User: The target is the GTP-binding protein Era from Rhodobacterales: MSRLTASFWVSAYIARLRLADIPAFVVSHGDDTAGAVLVKQATLDGQATLFHRSFDLATGDRTWAVLAQGAERDVDAAIARQRGFDPDLWVIEVEDRAGRHLLDEDGLA

The starting nanobody is: QLQLVESGGGLVQAGGSMRLSCAASRNIGLYIMGWHRQAPGKQRELVAKIDLISTDYADSVKGRFTISRDNTKNTVYLQMNSLKVEDTAVYYCAANEIGRARVYWGQGTQVTVSS

Predicted starting complex, target first:
Amino acid sequence: MSRLTASFWVSAYIARLRLADIPAFVVSHGDDTAGAVLVKQATLDGQATLFHRSFDLATGDRTWAVLAQGAERDVDAAIARQRGFDPDLWVIEVEDRAGRHLLDEDGLA
Amino acid sequence: QLQLVESGGGLVQAGGSMRLSCAASRNIGLYIMGWHRQAPGKQRELVAKIDLISTDYADSVKGRFTISRDNTKNTVYLQMNSLKVEDTAVYYCAANEIGRARVYWGQGTQVTVSS
Repeated sequence: MSRLTASFWVSAYIARLRLADIPAFVVSHGDDTAGAVLVKQATLDGQATLFHRSFDLATGDRTWAVLAQGAERDVDAAIARQRGFDPDLWVIEVEDRAGRHLLDEDGLA
Repeated sequence: QLQLVESGGGLVQAGGSMRLSCAASRNIGLYIMGWHRQAPGKQRELVAKIDLISTDYADSVKGRFTISRDNTKNTVYLQMNSLKVEDTAVYYCAANEIGRARVYWGQGTQVTVSS
């Protein structure tokens, strides 16, 4: 089974967030075909959580997992370092005071 | 593919110390590196990991074990102090590829703690 290209997935994700009135931005444009995607969820209080696709050992399925969490400046520094290792990364910023990100919805893994 | 080779295991007396090493064939900055262990008849459990901001430890090893890395050698270490018989297990190096939903495992190294 083929997966969506990275650019198509990002477009679909942002469209879903837009429908929910959740502001979202492409902070770093990665490789259109196979770039990995990091999602930064900012709660607008100086805190952020960074998500990435990980592997769920219990189910064998892909899942979104916390990659880093804490002060937004620390999360931003971690993103910058990670982009130095992998320049093909996408970084999507999602802004919601209640911490919504929709990554747990069906079809987004 | 990423290859992970553990070393440093063996037999140690309770109360003793041991350091495990995990050499990676690629830049470890692309991965969340960690150590897991599996005792006979038990499920594999996380022991320690280095994420992007911090380190995490299983409660059973906090204060006794330290994970660290040397990026110039692409190597991750597990320093194990104050070892207990309950620490006896096969220890596996793990690399969770950031953003790619893929985990690589080493073949494991046996640690045996005798009383």

Every structure and outcome here is predicted, and none is measured.

Numbering each chain sequentially, does the nanobody still hold onto Era as well with A to G at position 101?

Advisor: Yes, it is predicted to hold about as well. This CDR3 residue keeps its backbone hydrogen bond to Era's R53, but without the methyl group it no longer rests against R53, S54 and R62. The binder's V103 and W105 also lose touch with Era's F55 and L57, apparently at little cost. The starting design remains the template for the next mutant.

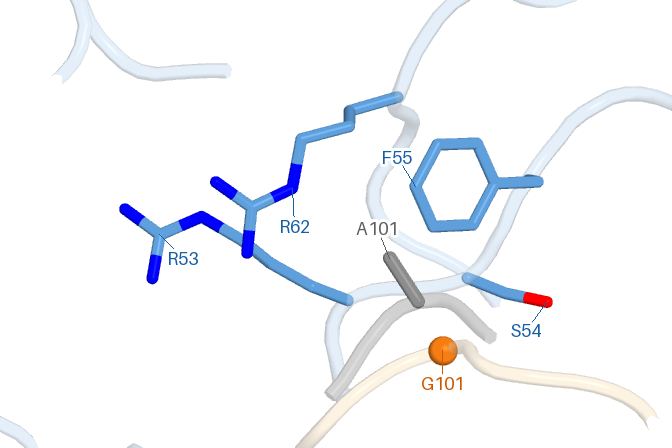
A to G at position 101 near Era's R53, S54 and R62, with the old side chain gray, the new one orange and target residues blue. The close-ups each come from a single predicted structure, whose polar contacts are dashed; only those that persist from model to model count as bonds in the text.

User: Is L to Y at position 30 beneficial, detrimental or neutral?

Advisor: Strongly detrimental in the prediction. L30 in CDR1 lies against Era's F85, whereas the mutant has no reliable binding position. Tyrosine may be too bulky or polar for this hydrophobic contact.

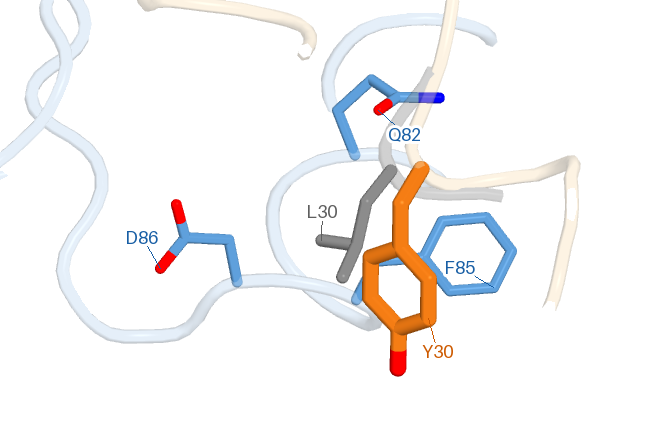
L to Y at position 30, beside Era's Q82, F85 and D86.

User: Does I to E at position 53 disrupt association?

Advisor: Yes, predicted association is severely disrupted. I53 in CDR2 nestles against Era's A68, D74 and V75, and with glutamate no dependable complex emerges. A negative charge probably suits neither the nonpolar residues nor the acidic D74.

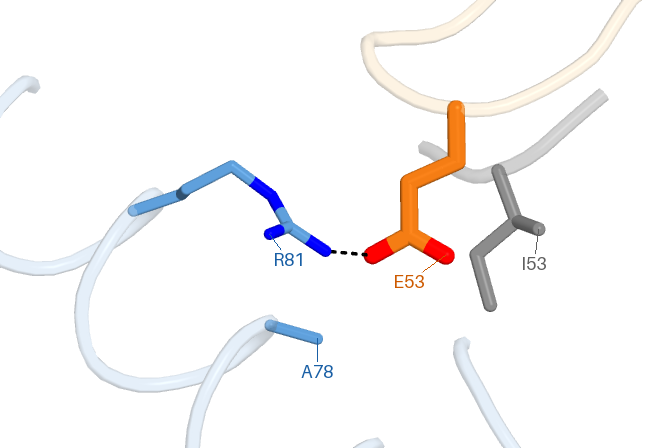
I to E at position 53 near Era's A78 and R81, with the template overlaid on the mutant's pose.

User: Does the binder hold on as well with R to L at position 100?

Advisor: No, its predicted hold is far weaker. R100 in CDR3 hydrogen-bonds to the backbone of Era's A34, leans on A36 and forms a salt bridge with D86. Leucine's side chain cannot make polar bonds, which may be why the mutant's placement is uncertain.

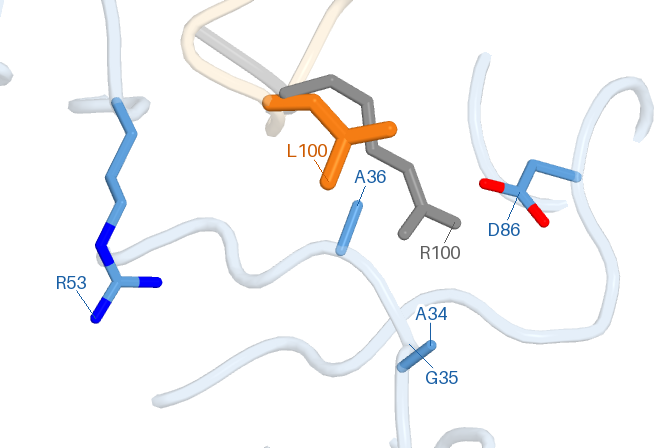
R to L at position 100, with Era's A34, A36 and D86.

User: Which label fits N to L at position 27 together with R to F at position 102?

Advisor: Detrimental, by a large predicted margin. The binder's N27 contacts Era's F85, while its R102 only grazes F55. With both made hydrophobic, no clear binding mode remains, and those modest contacts do not explain why.

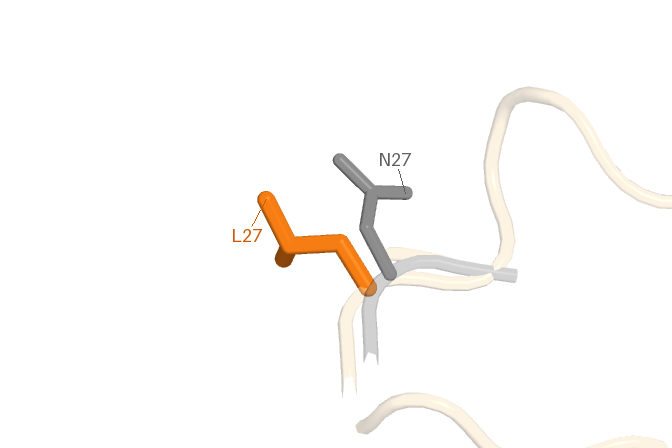
N to L at position 27, with the template overlaid on the mutant's pose.

User: Does I to Q at position 53, plus I to H at position 98, disrupt association?

Advisor: Yes, modelled association suffers greatly. I53 loses its defined seat on Era's A68, D74 and V75, as does CDR3's I98 on Era's L67 and Q82. More polar side chains may fit these patches poorly, though either substitution could be responsible.

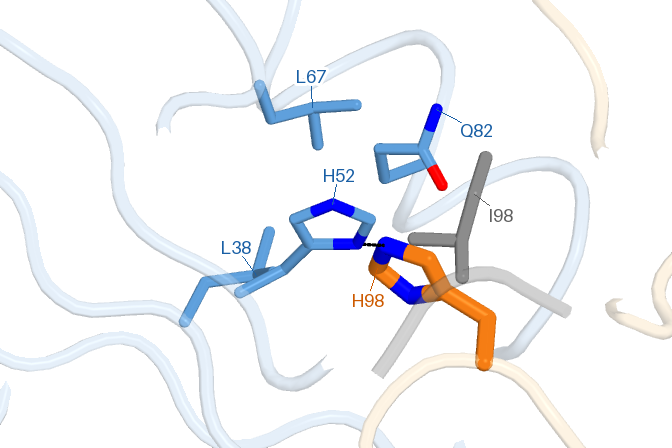
I to H at position 98, among Era's L38, H52, L67 and Q82.

User: With I to F at position 53 and G to K at position 99, does it hold on as before?

Advisor: No, it is expected to hold far less well. In the template, I53 sits by Era's A68 and the G99 backbone hydrogen-bonds to Era's H52. The mutant cannot be placed reliably, perhaps because one or both larger side chains crowd the interface.

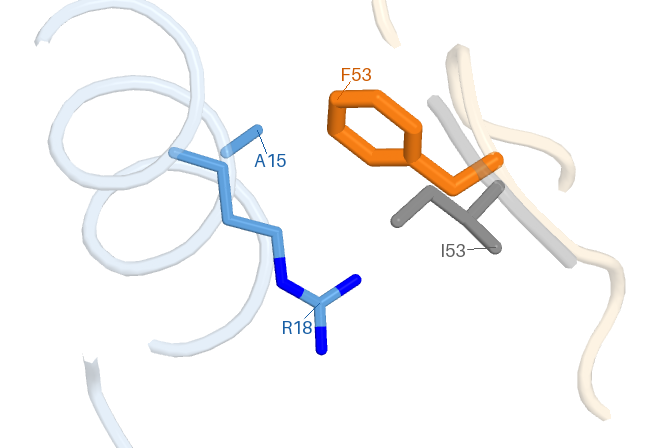
I to F at position 53 near Era's A15 and R18, with the template overlaid on the mutant's pose.

User: How would you label I to K at position 53 alone?

Advisor: Detrimental, with much weaker predicted binding. Lysine might seem a partner for Era's D74, yet no convincing arrangement replaces the isoleucine's contacts. Since both charges fare badly, nonpolar packing probably matters more here.

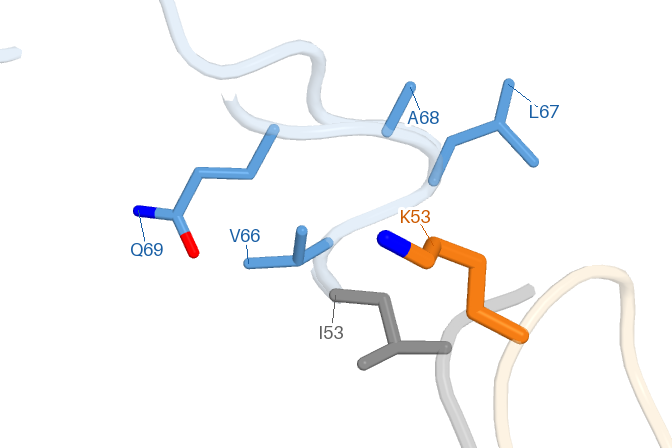
I to K at position 53 near Era's L67, A68 and Q69, with the template overlaid on the mutant's pose.

User: Do N to R at position 27 and I to L at position 32 disrupt association?

Advisor: Yes, predicted association weakens. Both CDR1 positions keep their partners, R27 against Era's F85 and L32 against its L67, so the contacts leave the decline unexplained.

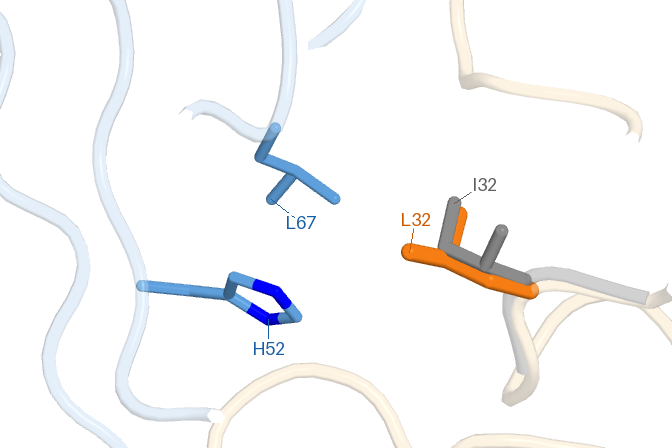
I to L at position 32, beside Era's H52 and L67.

User: Is the hold preserved with G to Y at position 29 and L to F at position 52?

Advisor: No, the computed hold is much weaker. The template's G29 backbone hydrogen-bonds to Era's Q82, while its L52 fits against Era's L67 and A78 and bonds through its backbone to R81. The mutant has no trustworthy pose, possibly because there is too little room for one or both rings.

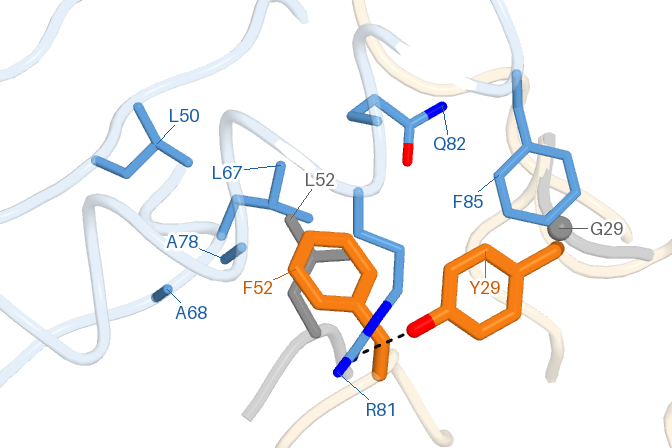
L to F at position 52 and G to Y at position 29, with Era's L67, A78, R81 and Q82.

User: Choose a label for I to S at position 98 with G to S at position 99.

Advisor: Heavily detrimental, as modelled. I98's packing against Era's L67 and Q82 and G99's bond to H52 give way to an ill-defined complex. Lost hydrophobic bulk, lost glycine flexibility or both could account for it.

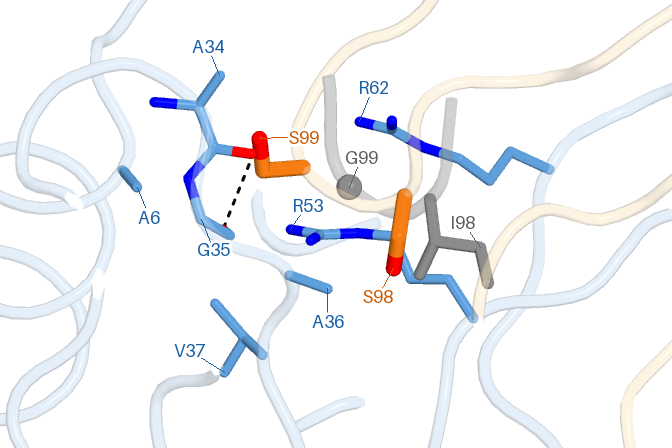
I to S at position 98 and G to S at position 99 near Era's A34, A36 and R53, with the template overlaid on the mutant's pose.

User: Does L to D at position 52, with I to E at position 53, disrupt association?

Advisor: Yes, the predicted disruption is large. These CDR2 residues cover Era's L67, A68, V75 and A78, and the mutant finds no settled position. Burying acids there, close to Era's D74, is probably costly. The template is still the starting design.

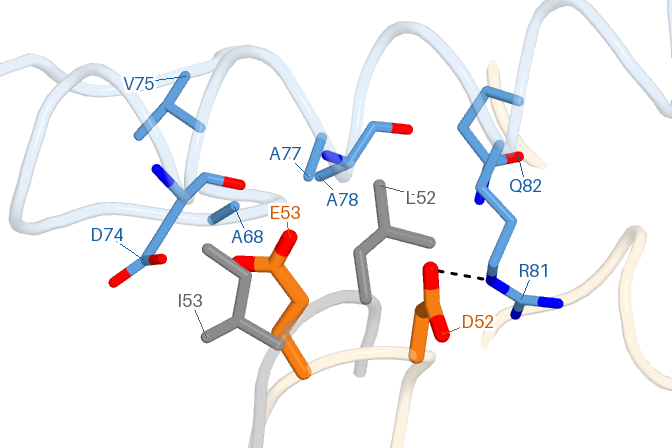
L to D at position 52 and I to E at position 53, with Era's A68, D74, V75 and A78.

User: Does it hold on as well with I to V at position 32 and D to L at position 51?

Advisor: Yes, and it is predicted to hold even better. The binder's D51 only brushes Era's L67, whereas L51 packs against it, and the shorter V32 eases away from that leucine. A hydrophobic neighbour plausibly suits L67 better than an acid, although neither substitution appears alone. The gain comes despite lost backbone hydrogen bonds from the binder's L52 and A101 to Era's R81 and R53, and lost contact between I53 and Era's V75. This mutant becomes the template.

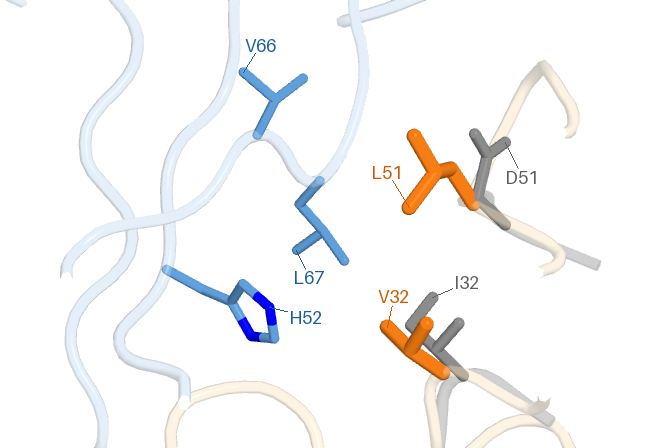
D to L at position 51 and I to V at position 32, beside Era's H52, V66 and L67.

User: Is G to E at position 29, with I to L at position 53, beneficial, detrimental or neutral?

Advisor: Beneficial, according to the prediction. E29 keeps the backbone bond to Era's Q82, adds a salt bridge with R81 and lies against F85. L53 stays on Era's A68 and D74 and reaches V75, where this template's isoleucine touches Q69 instead. Charge pairing, a better aliphatic fit or both may help, and both substitutions enter the template.

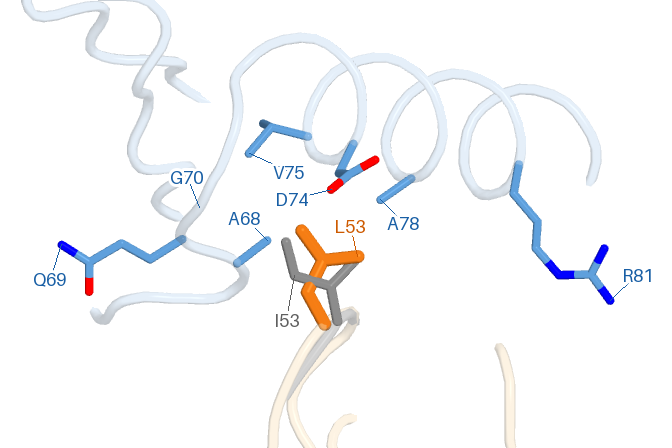
I to L at position 53, with Era's A68, Q69, D74 and V75.

User: Does R to Y at position 100 disrupt association?

Advisor: No, predicted association is essentially unaffected. In this template R100 lacks the salt bridge to Era's D86. Tyrosine still rests on Era's A36 and hydrogen-bonds to its backbone instead of A34's. That bonding ability may distinguish it from leucine, though the templates differ. R100 stays.

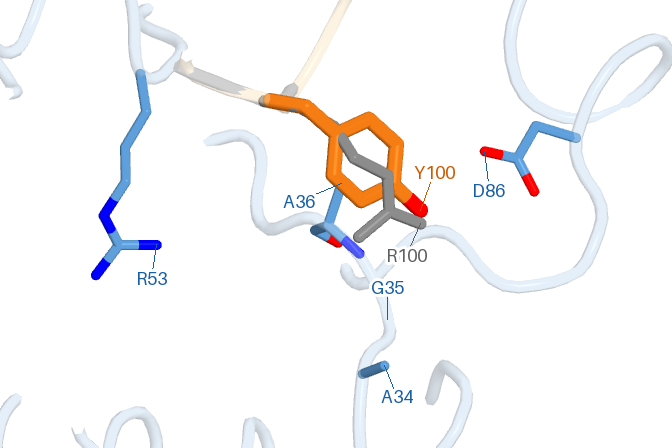
R to Y at position 100, near Era's A34, A36 and D86.

User: Does the binder keep its hold with L to E at position 53?

Advisor: No, it is predicted to hold far less well. Leucine's contacts with Era's A68, D74 and V75 vanish, and the binder adopts a different pose in which E53 merely skims Era's S11. The patch again seems to reject charge.

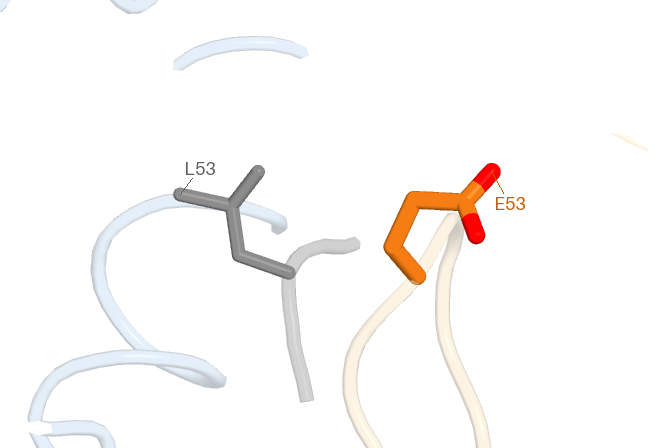
L to E at position 53, with the template overlaid on the mutant's pose.

User: What label goes with L to S at position 52 plus L to H at position 53?

Advisor: Detrimental, with a steep predicted loss. The leucines span Era's strand at L67 and A68 and its helix around V75 and A78. Without them the binding mode is unresolved, probably because the polar replacements cover that surface poorly. Both leucines stay.

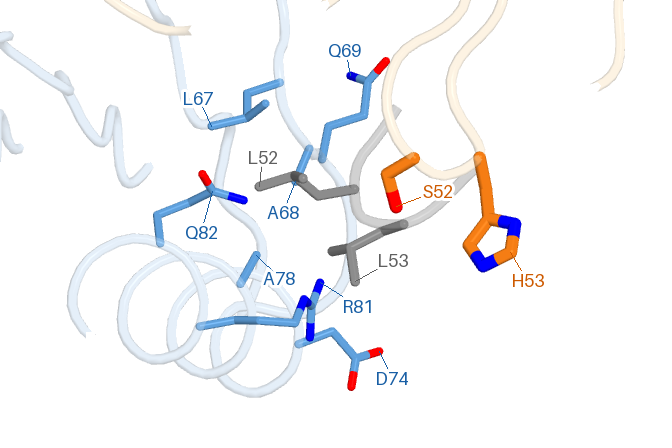
L to S at position 52 and L to H at position 53, with Era's L67, A68, D74 and A78.

User: Does N to D at position 96 disrupt association?

Advisor: No, association is predicted to improve. Like asparagine, aspartate at this CDR3 position touches and hydrogen-bonds to Era's S54. Elsewhere, the binder's A101 gains contact with Era's R53, while I98 loses Era's Q82. A carboxylate may accept the serine's hydrogen bond more strongly, but the contacts do not settle this. D96 joins the template.

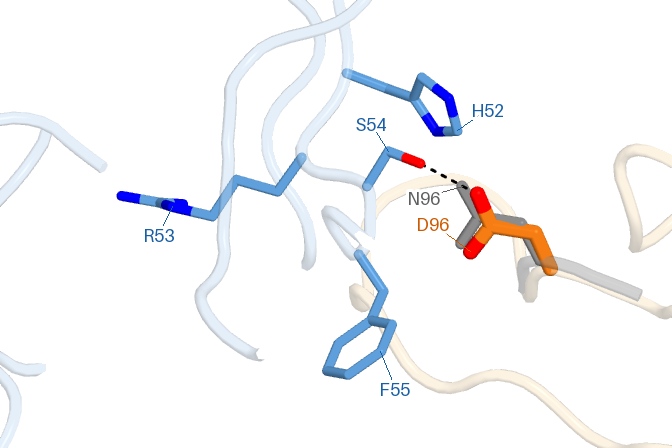
N to D at position 96, beside Era's H52, R53, S54 and F55.

User: Which design is best overall, and what does Era want from a binder?

Advisor: The best carries E29, V32, L51, L53 and D96, and is predicted to bind far better than the start, with a confidently modelled interface: QLQLVESGGGLVQAGGSMRLSCAASRNIELYVMGWHRQAPGKQRELVAKILLLSTDYADSVKGRFTISRDNTKNTVYLQMNSLKVEDTAVYYCAADEIGRARVYWGQGTQVTVSS

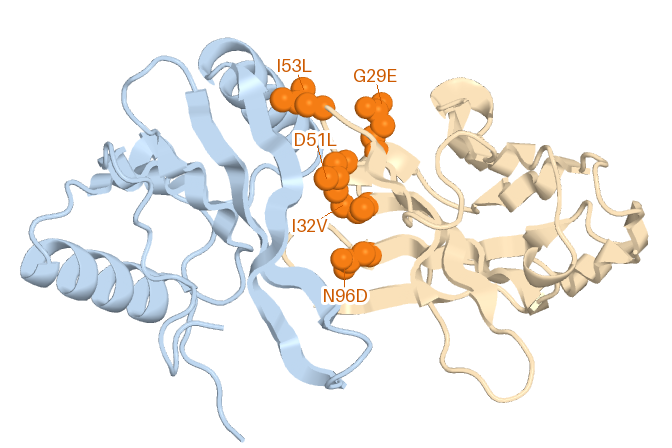
The whole final complex, with Era pale blue, the binder pale orange and side chains that differ from the start as orange spheres.

The predictions favor aliphatic side chains at binder positions 51, 52, 53 and 98, covering Era's L67, A68 and the adjoining helix, and leucine at 30 against Era's F85. Around these, they favor polar partners: E29 for Era's R81, D96 for its S54, and a hydrogen-bonding arginine or tyrosine at 100 for its loop from A34 to A36. Small residues at binder positions 99 and 101 supply backbone bonds to Era's H52 and R53.

They argue most directly against charge at binder position 53, tyrosine at 30 and leucine at 100. Polar replacements at 52 or 98, phenylalanine at 52 or 53, and side chains at 99 also look unfavorable, though that evidence comes only from paired substitutions.